A phenylalanine on a helix marks the site addressed here, on a GyrI-like small molecule binding domain-containing protein from Bacillales. The binder is a 91-residue minibinder. Nothing was measured: all structures and binding effects are computational predictions.

Target sequence: MEIVIETILNIEGNRGLRRGTFHVLDREFKKNPTFTAAVTAYEWIQSQIRESGFRQTVIEKVTWNENNDITEDVKQIRPIIKDDLPF

Starting binder: SKRLKEKKEWADRLASKMRRLFMRAIVKGKLPNFEEEIRKGLSPSSREVFDLVDKDKLEKIRKSADKSPLELLKEFEKIVKGVLDDFVKNN

Here is the predicted structure of the unmutated complex.
Amino acid sequence: MEIVIETILNIEGNRGLRRGTFHVLDREFKKNPTFTAAVTAYEWIQSQIRESGFRQTVIEKVTWNENNDITEDVKQIRPIIKDDLPF
Amino acid sequence: SKRLKEKKEWADRLASKMRRLFMRAIVKGKLPNFEEEIRKGLSPSSREVFDLVDKDKLEKIRKSADKSPLELLKEFEKIVKGVLDDFVKNN
Repeated sequence: MEIVIETILNIEGNRGLRRGTFHVLDREFKKNPTFTAAVTAYEWIQSQIRESGFRQTVIEKVTWNENNDITEDVKQIRPIIKDDLPF
Repeated sequence: SKRLKEKKEWADRLASKMRRLFMRAIVKGKLPNFEEEIRKGLSPSSREVFDLVDKDKLEKIRKSADKSPLELLKEFEKIVKGVLDDFVKNN
């Protein structure tokens, strides 16, 4: 199935909203919707930070399908955003 | 020494990569095979370090599939951090 993720990131004072559509496995999403969406969003946020040149980034808001706020869930699975490279 | 700081930074990045690969294994429904999913994403030298992890501890994670993903992640992090701290200390 597909979900729409929106991110509001503040990259060194520049706030940007981005929207993307992501495929998630139906069974895993039904079993753990918040965790699955949060991991998906986290992966995309890391790619956005990399594209910016690893600039200091604050996660301000993350949602899936507009009204499902997962901001704190994303922060729990990735509590440190600055320069930490998960790969 | 300055080399110790560099080793610690390397270990932190490797731990973060293992953690990310573990999270991927969960959301892709591959928790029973999470060790293989992690190994696939690691360089040969990083695999040698991952292979130092106690297999019995990793098996306990696999058998705890009824726990929440966050609990599994915290357990995985503790196991990996222990091995990496020892590796940095001894090298």

That phenylalanine is the target's Phe35, which the starting binder meets with Ile26 from helix 1 and Pro69 from helix 5. Each step modifies the current lead, initially this starting design, and is judged against it. Substitutions carry forward only when they produce a new lead.

In step 1, R24E+G29H is likely a large setback for predicted binding. Binder Arg24, in helix 1, forms a salt bridge with target Glu43, while loop residue Gly29 grazes target Leu25 and Glu28. The variant cannot be placed reliably. A glutamate facing Glu43 would plausibly be repelled, though the histidine may also contribute.

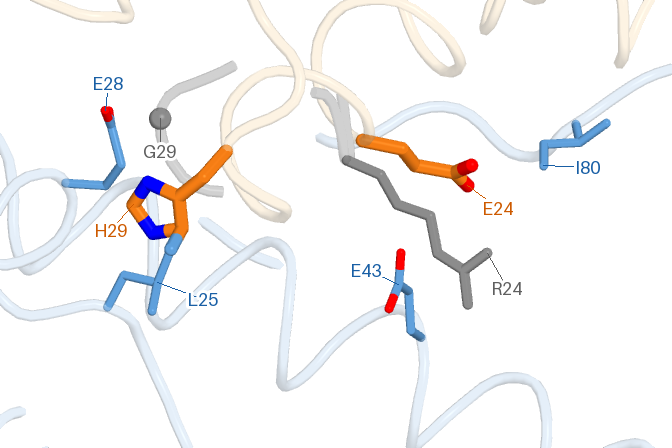
R24E+G29H near target Leu25, Glu28 and Glu43, with old side chains gray, new ones orange and target residues blue. Dashes in these pictures mark polar contacts in a single prediction; the text goes by what most predictions agree on, which may be fewer bonds.

A quick look at step 2, K17V+P69L, suggests it badly hurts modelled binding. In the current lead, Lys17 of helix 1 rests against target Phe87, and Pro69 against target Asn32 and Phe35. No dependable binding arrangement emerges for the variant, and the two effects cannot be separated.

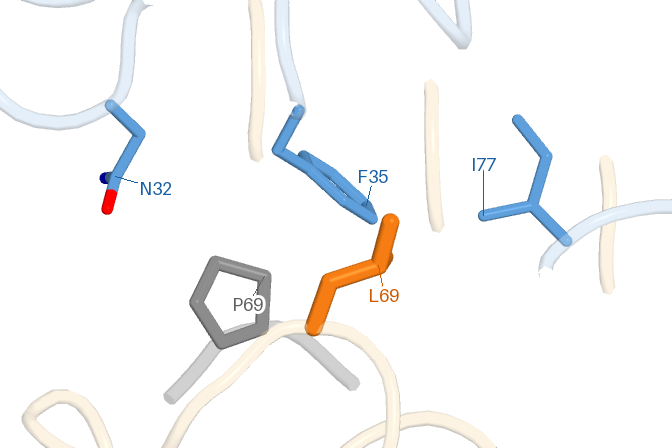
P69L laid onto the earlier design's pose, with target Asn32, Phe35 and Ile77.

Step 3, R24Y+G29N, appears strongly detrimental to predicted binding. The binder's placement is again uncertain. Tyrosine brings no negative charge toward target Glu43, so repulsion cannot explain both this step and step 1. Losing the salt bridge could, as could losing glycine's backbone freedom in the binder loop.

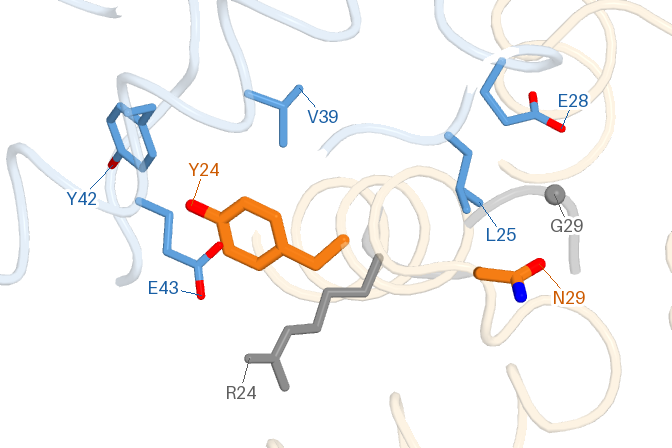
R24Y+G29N with target Leu25, Glu28, Tyr42 and Glu43.

With K17A+P69I in step 4, the binder is predicted to be far looser than the current lead. The model settles on no trustworthy complex. Proline's compact ring may fit target Asn32 and Phe35 better than a branched chain does, but binder Lys17 is again removed alongside it.

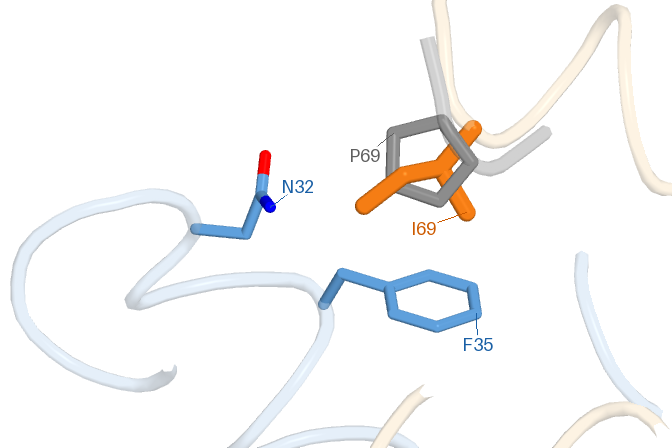
P69I laid onto the earlier design's pose, beside target Asn32 and Phe35.

In step 5, L70T is likely a setback for computed binding. Binder Leu70, in helix 5, brushes target Phe35 and Gln76, whereas the shorter threonine keeps no lasting contact. The binder shifts and finds new contacts with target Arg78, Leu85 and Phe87. These apparently do not compensate as its Lys17 leaves Phe87 and its Arg19 loses a hydrogen bond to the backbone of target Ile77.

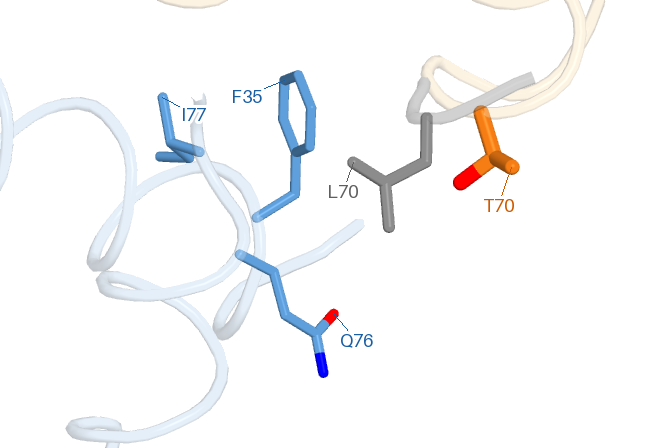
L70T with target Phe35, Gln76 and Ile77.

Step 6, R20Q+L70Y, seems to help predicted binding and becomes the current lead. In helix 1, Arg20 gives up a salt bridge with target Glu43 and contacts with Tyr42 and Pro86; glutamine instead hydrogen-bonds to target Gln46. Binder Tyr70 lies against target Phe35, Gln76 and Ile77 and hydrogen-bonds to Asp73. A ring tipped with a hydroxyl plausibly suits this partly greasy, partly polar patch, although neither substitution is tested alone.

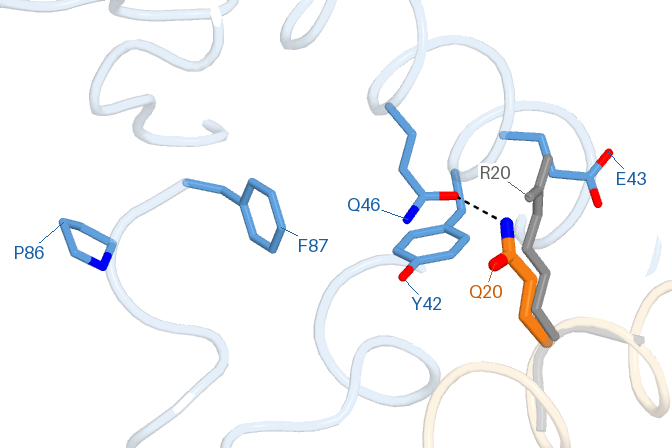
R20Q with target Tyr42, Glu43, Gln46 and Pro86.

Step 7, V27A, appears highly detrimental to modelled binding. Binder Val27, in helix 1, nestles against target Phe35, Thr36 and Val39, while alanine reaches only Val39. Removing just two methyl groups is very costly, which suggests that this space needs to be filled closely.

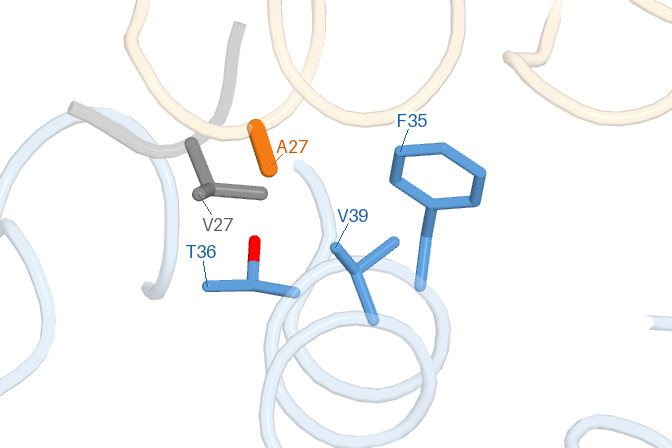
V27A with target Phe35, Thr36 and Val39.

With S16D+Y70S in step 8, the binder is expected to be looser than the current lead. Unlike the serine it replaces in helix 1, Asp16 engages the target, pairing with Arg78 and touching Ile80. However, binder Ser70 keeps none of the tyrosine's contacts, and Arg19 loses its bond to the target backbone. Binder Leu73 now meets target Phe35, yet the gains seem too small to replace the ring.

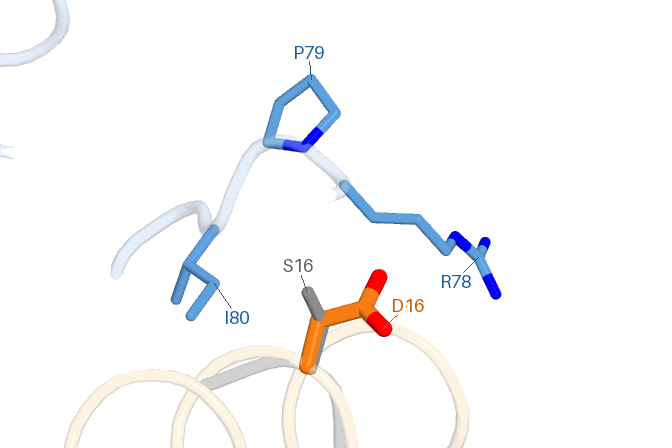
S16D near target Arg78, Pro79 and Ile80, with the old binder laid onto the new pose.

In step 9, Q20Y is likely an improvement in predicted binding, and it is carried forward. Binder position 20 trades its hydrogen bond with target Gln46 for ring packing against Tyr42 and Ile77. The pose shifts, with binder Arg19 now also bonding to the backbone of target Gln76, and binder Lys28 pairing with target Glu43. The benefit may come from both the buried ring surface and these indirect gains.

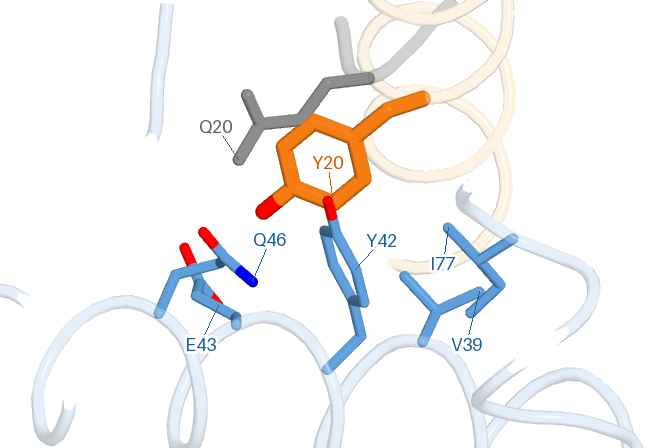
Q20Y with target Tyr42, Glu43, Gln46 and Ile77.

A quick look at step 10, K17V+V27L, suggests it sharply hurts computed binding. Binder Val17 loses the lysine's contact with target Phe87. Binder Leu27 still meets target Thr36 and Val39 but no longer Phe35, hinting that shape matters here as well as hydrophobicity.

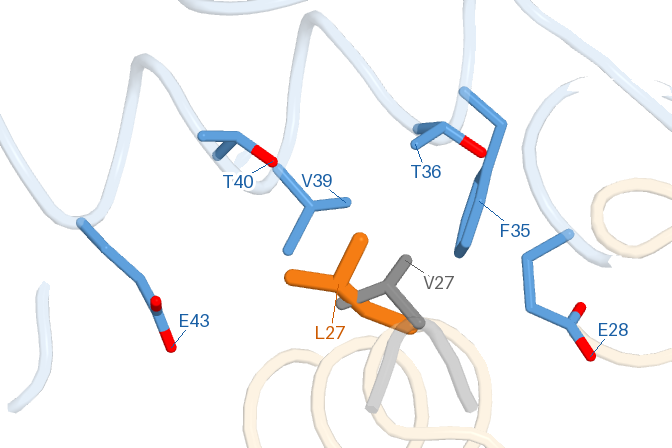
V27L with target Phe35, Thr36 and Val39.

Step 11, K17R+R19V, appears detrimental to predicted binding. Neither new helix 1 residue holds on to the target, so position 17 leaves target Phe87 and position 19 leaves the backbone of Gln76 and Ile77. Valine's side chain cannot donate hydrogen bonds, a plausible part of the cost. The binder also moves, pairing its Glu77 with target Arg78 while its Lys28 parts from target Glu43.

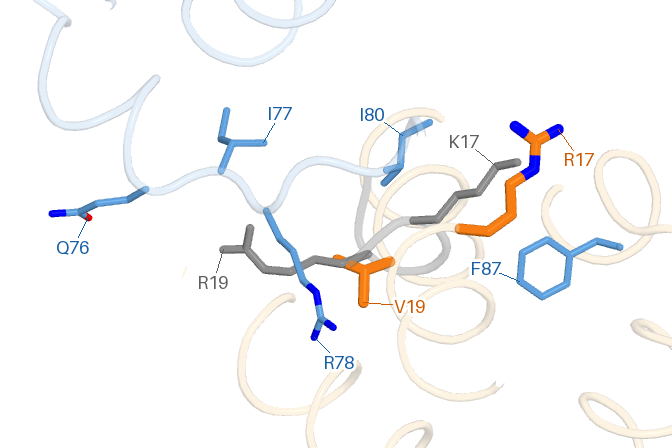
K17R+R19V with target Gln76, Ile77, Arg78 and Phe87.

With S68P in step 12, predicted binding is about on par with the current lead, which stays in place. Neither serine nor proline engages the target consistently from this binder loop, so the stiffer residue seems simply to be tolerated.

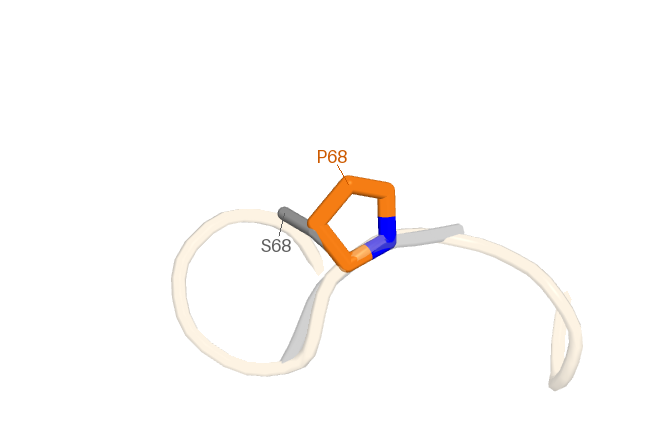
S68P, with no target residue close enough to be drawn.

In step 13, K17I+G29F is likely a major setback for modelled binding. Binder Ile17 meets target Ile81 and Asp83 in place of Phe87, which the binder's own Phe87 now touches. Binder Phe29 only skims target Leu25. These contacts do not explain so large a drop; the loop may need its glycine.

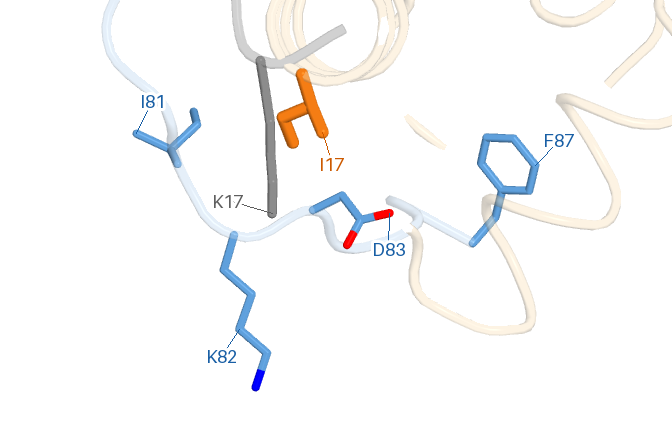
K17I with target Ile81, Lys82, Asp83 and Phe87.

Step 14, R13L, seems binding-neutral in the predictions and is not kept. Binder Arg13, in helix 1, has no stable partner on the target, and leucine only just reaches target Arg78. The position probably lies too near the edge of the interface to matter much.

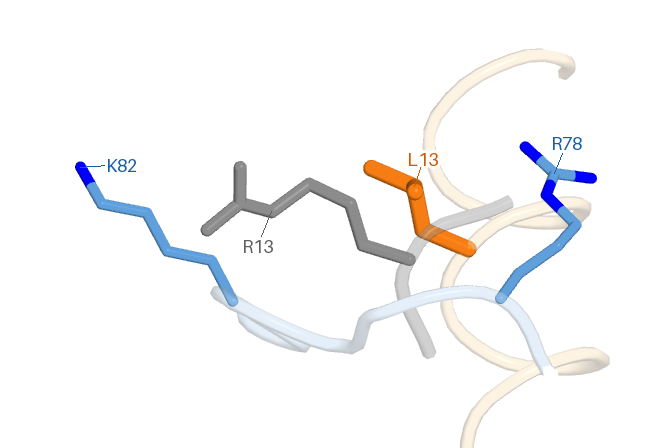
R13L with target Arg78 and Lys82.

Step 15, M23W, appears detrimental to computed binding. In helix 1, tryptophan retains methionine's contacts with target Phe35, Val39 and Ile77 and adds a hydrogen bond to the Phe35 backbone. Further packing appears elsewhere, but binder Lys28 loses its salt bridge with target Glu43. The rigid ring may fit less comfortably than flexible methionine, a reminder that added contacts need not improve a design.

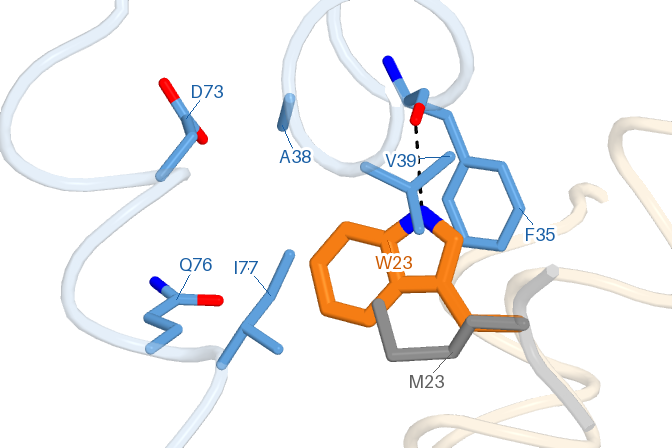
M23W with target Phe35, Val39 and Ile77.

With L73V in step 16, the binder is predicted to be tighter than the current lead and replaces it. Leu73, in helix 5, makes only glancing contact with target Phe35, whereas valine settles against it. Since the smaller residue makes the firmer contact, better shape matching is the likely reason.

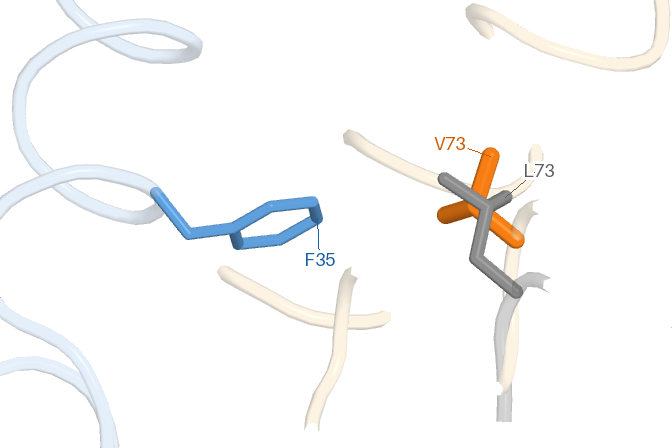
L73V beside target Phe35.

In step 17, V27F+P69F is likely a severe setback for predicted binding. Binder Val27 and Pro69 both sit against target Phe35, and with phenylalanines in their places no reliable pose is found. Crowding at either or both positions is a reasonable inference.

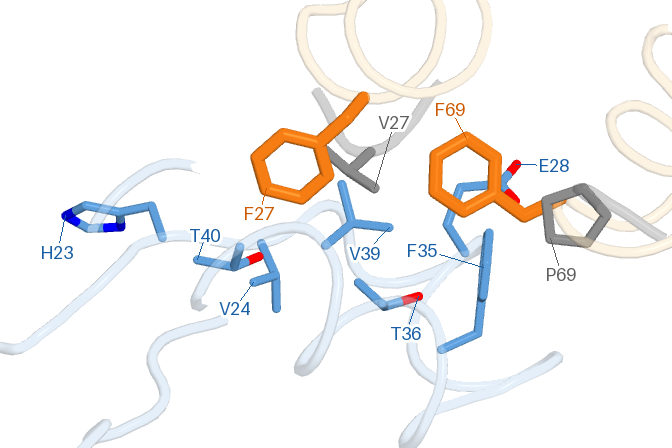
V27F+P69F with target Glu28, Phe35, Thr36 and Val39.

A quick look at step 18, I26V+V73E, suggests it hurts modelled binding. Binder Val26 preserves isoleucine's contact with target Phe35, but binder Glu73 hardly reaches that residue. A carboxylate is a poor substitute for valine's nonpolar surface, though trimming position 26 may also cost something.

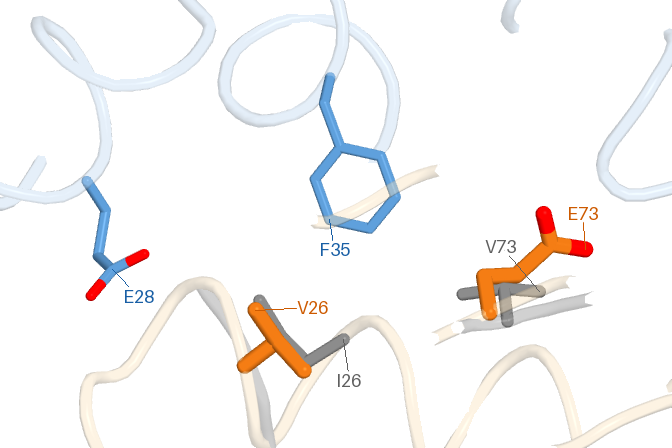
I26V+V73E with target Glu28 and Phe35.

Step 19, R24G+E77R, appears very detrimental to predicted binding. Glycine removes binder Arg24's salt bridge with target Glu43, and binder Arg19 loses its bond to the backbone of target Gln76. Binder position 77, in helix 5, has no persistent target contact either way. The lost bridge and glycine's tendency to destabilize helices are plausible causes, but the charge reversal cannot be excluded.

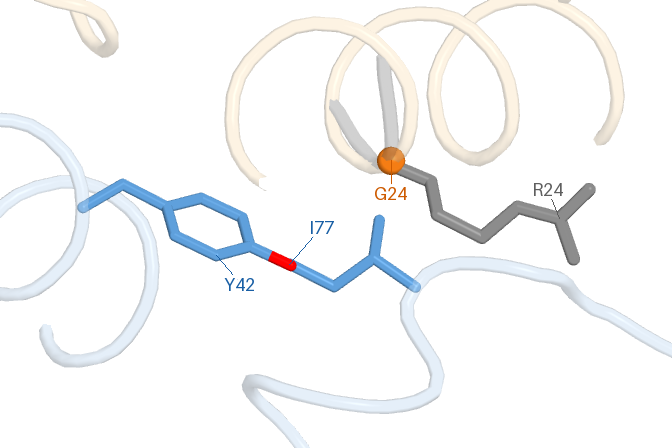
R24G near target Tyr42 and Ile77, with the old binder laid onto the new pose.

The best design of the series comes from step 16 and carries R20Y+L70Y+L73V relative to the start. Its predicted binding is far better than the starting design's, and its interface is modelled with confidence.

Final binder: SKRLKEKKEWADRLASKMRYLFMRAIVKGKLPNFEEEIRKGLSPSSREVFDLVDKDKLEKIRKSADKSPYELVKEFEKIVKGVLDDFVKNN

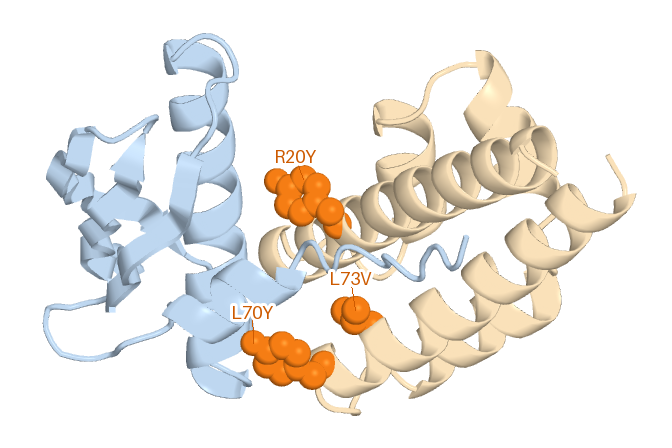
The whole final complex, with the target pale blue, the binder pale orange and side chains that differ from the start as orange spheres.

Against this target, the predictions favor close nonpolar packing around Phe35, supplied by binder Met23, Ile26, Val27, Pro69, Tyr70 and Val73. Size appears specific to each position: flexible methionine at 23, compact valine at 27 and 73, and an aromatic ring at 70. Another tyrosine, at binder position 20, covers target Tyr42. Around this core, the favored design uses Arg19 to hydrogen-bond to the backbone of target Gln76 and Ile77, and positively charged Arg24 and Lys28 to pair with target Glu43. At the margins, binder Lys5 meets target Phe87, and the backbone of binder Ala65 bonds to target Lys31.

The clearest things to avoid, from single substitutions in the binder, are alanine at 27, tryptophan at 23 and threonine at 70. Paired substitutions also argue, less directly, against enlarging 27 or 69, placing an acid at 73, and replacing Lys17, Arg19, Arg24 or Gly29.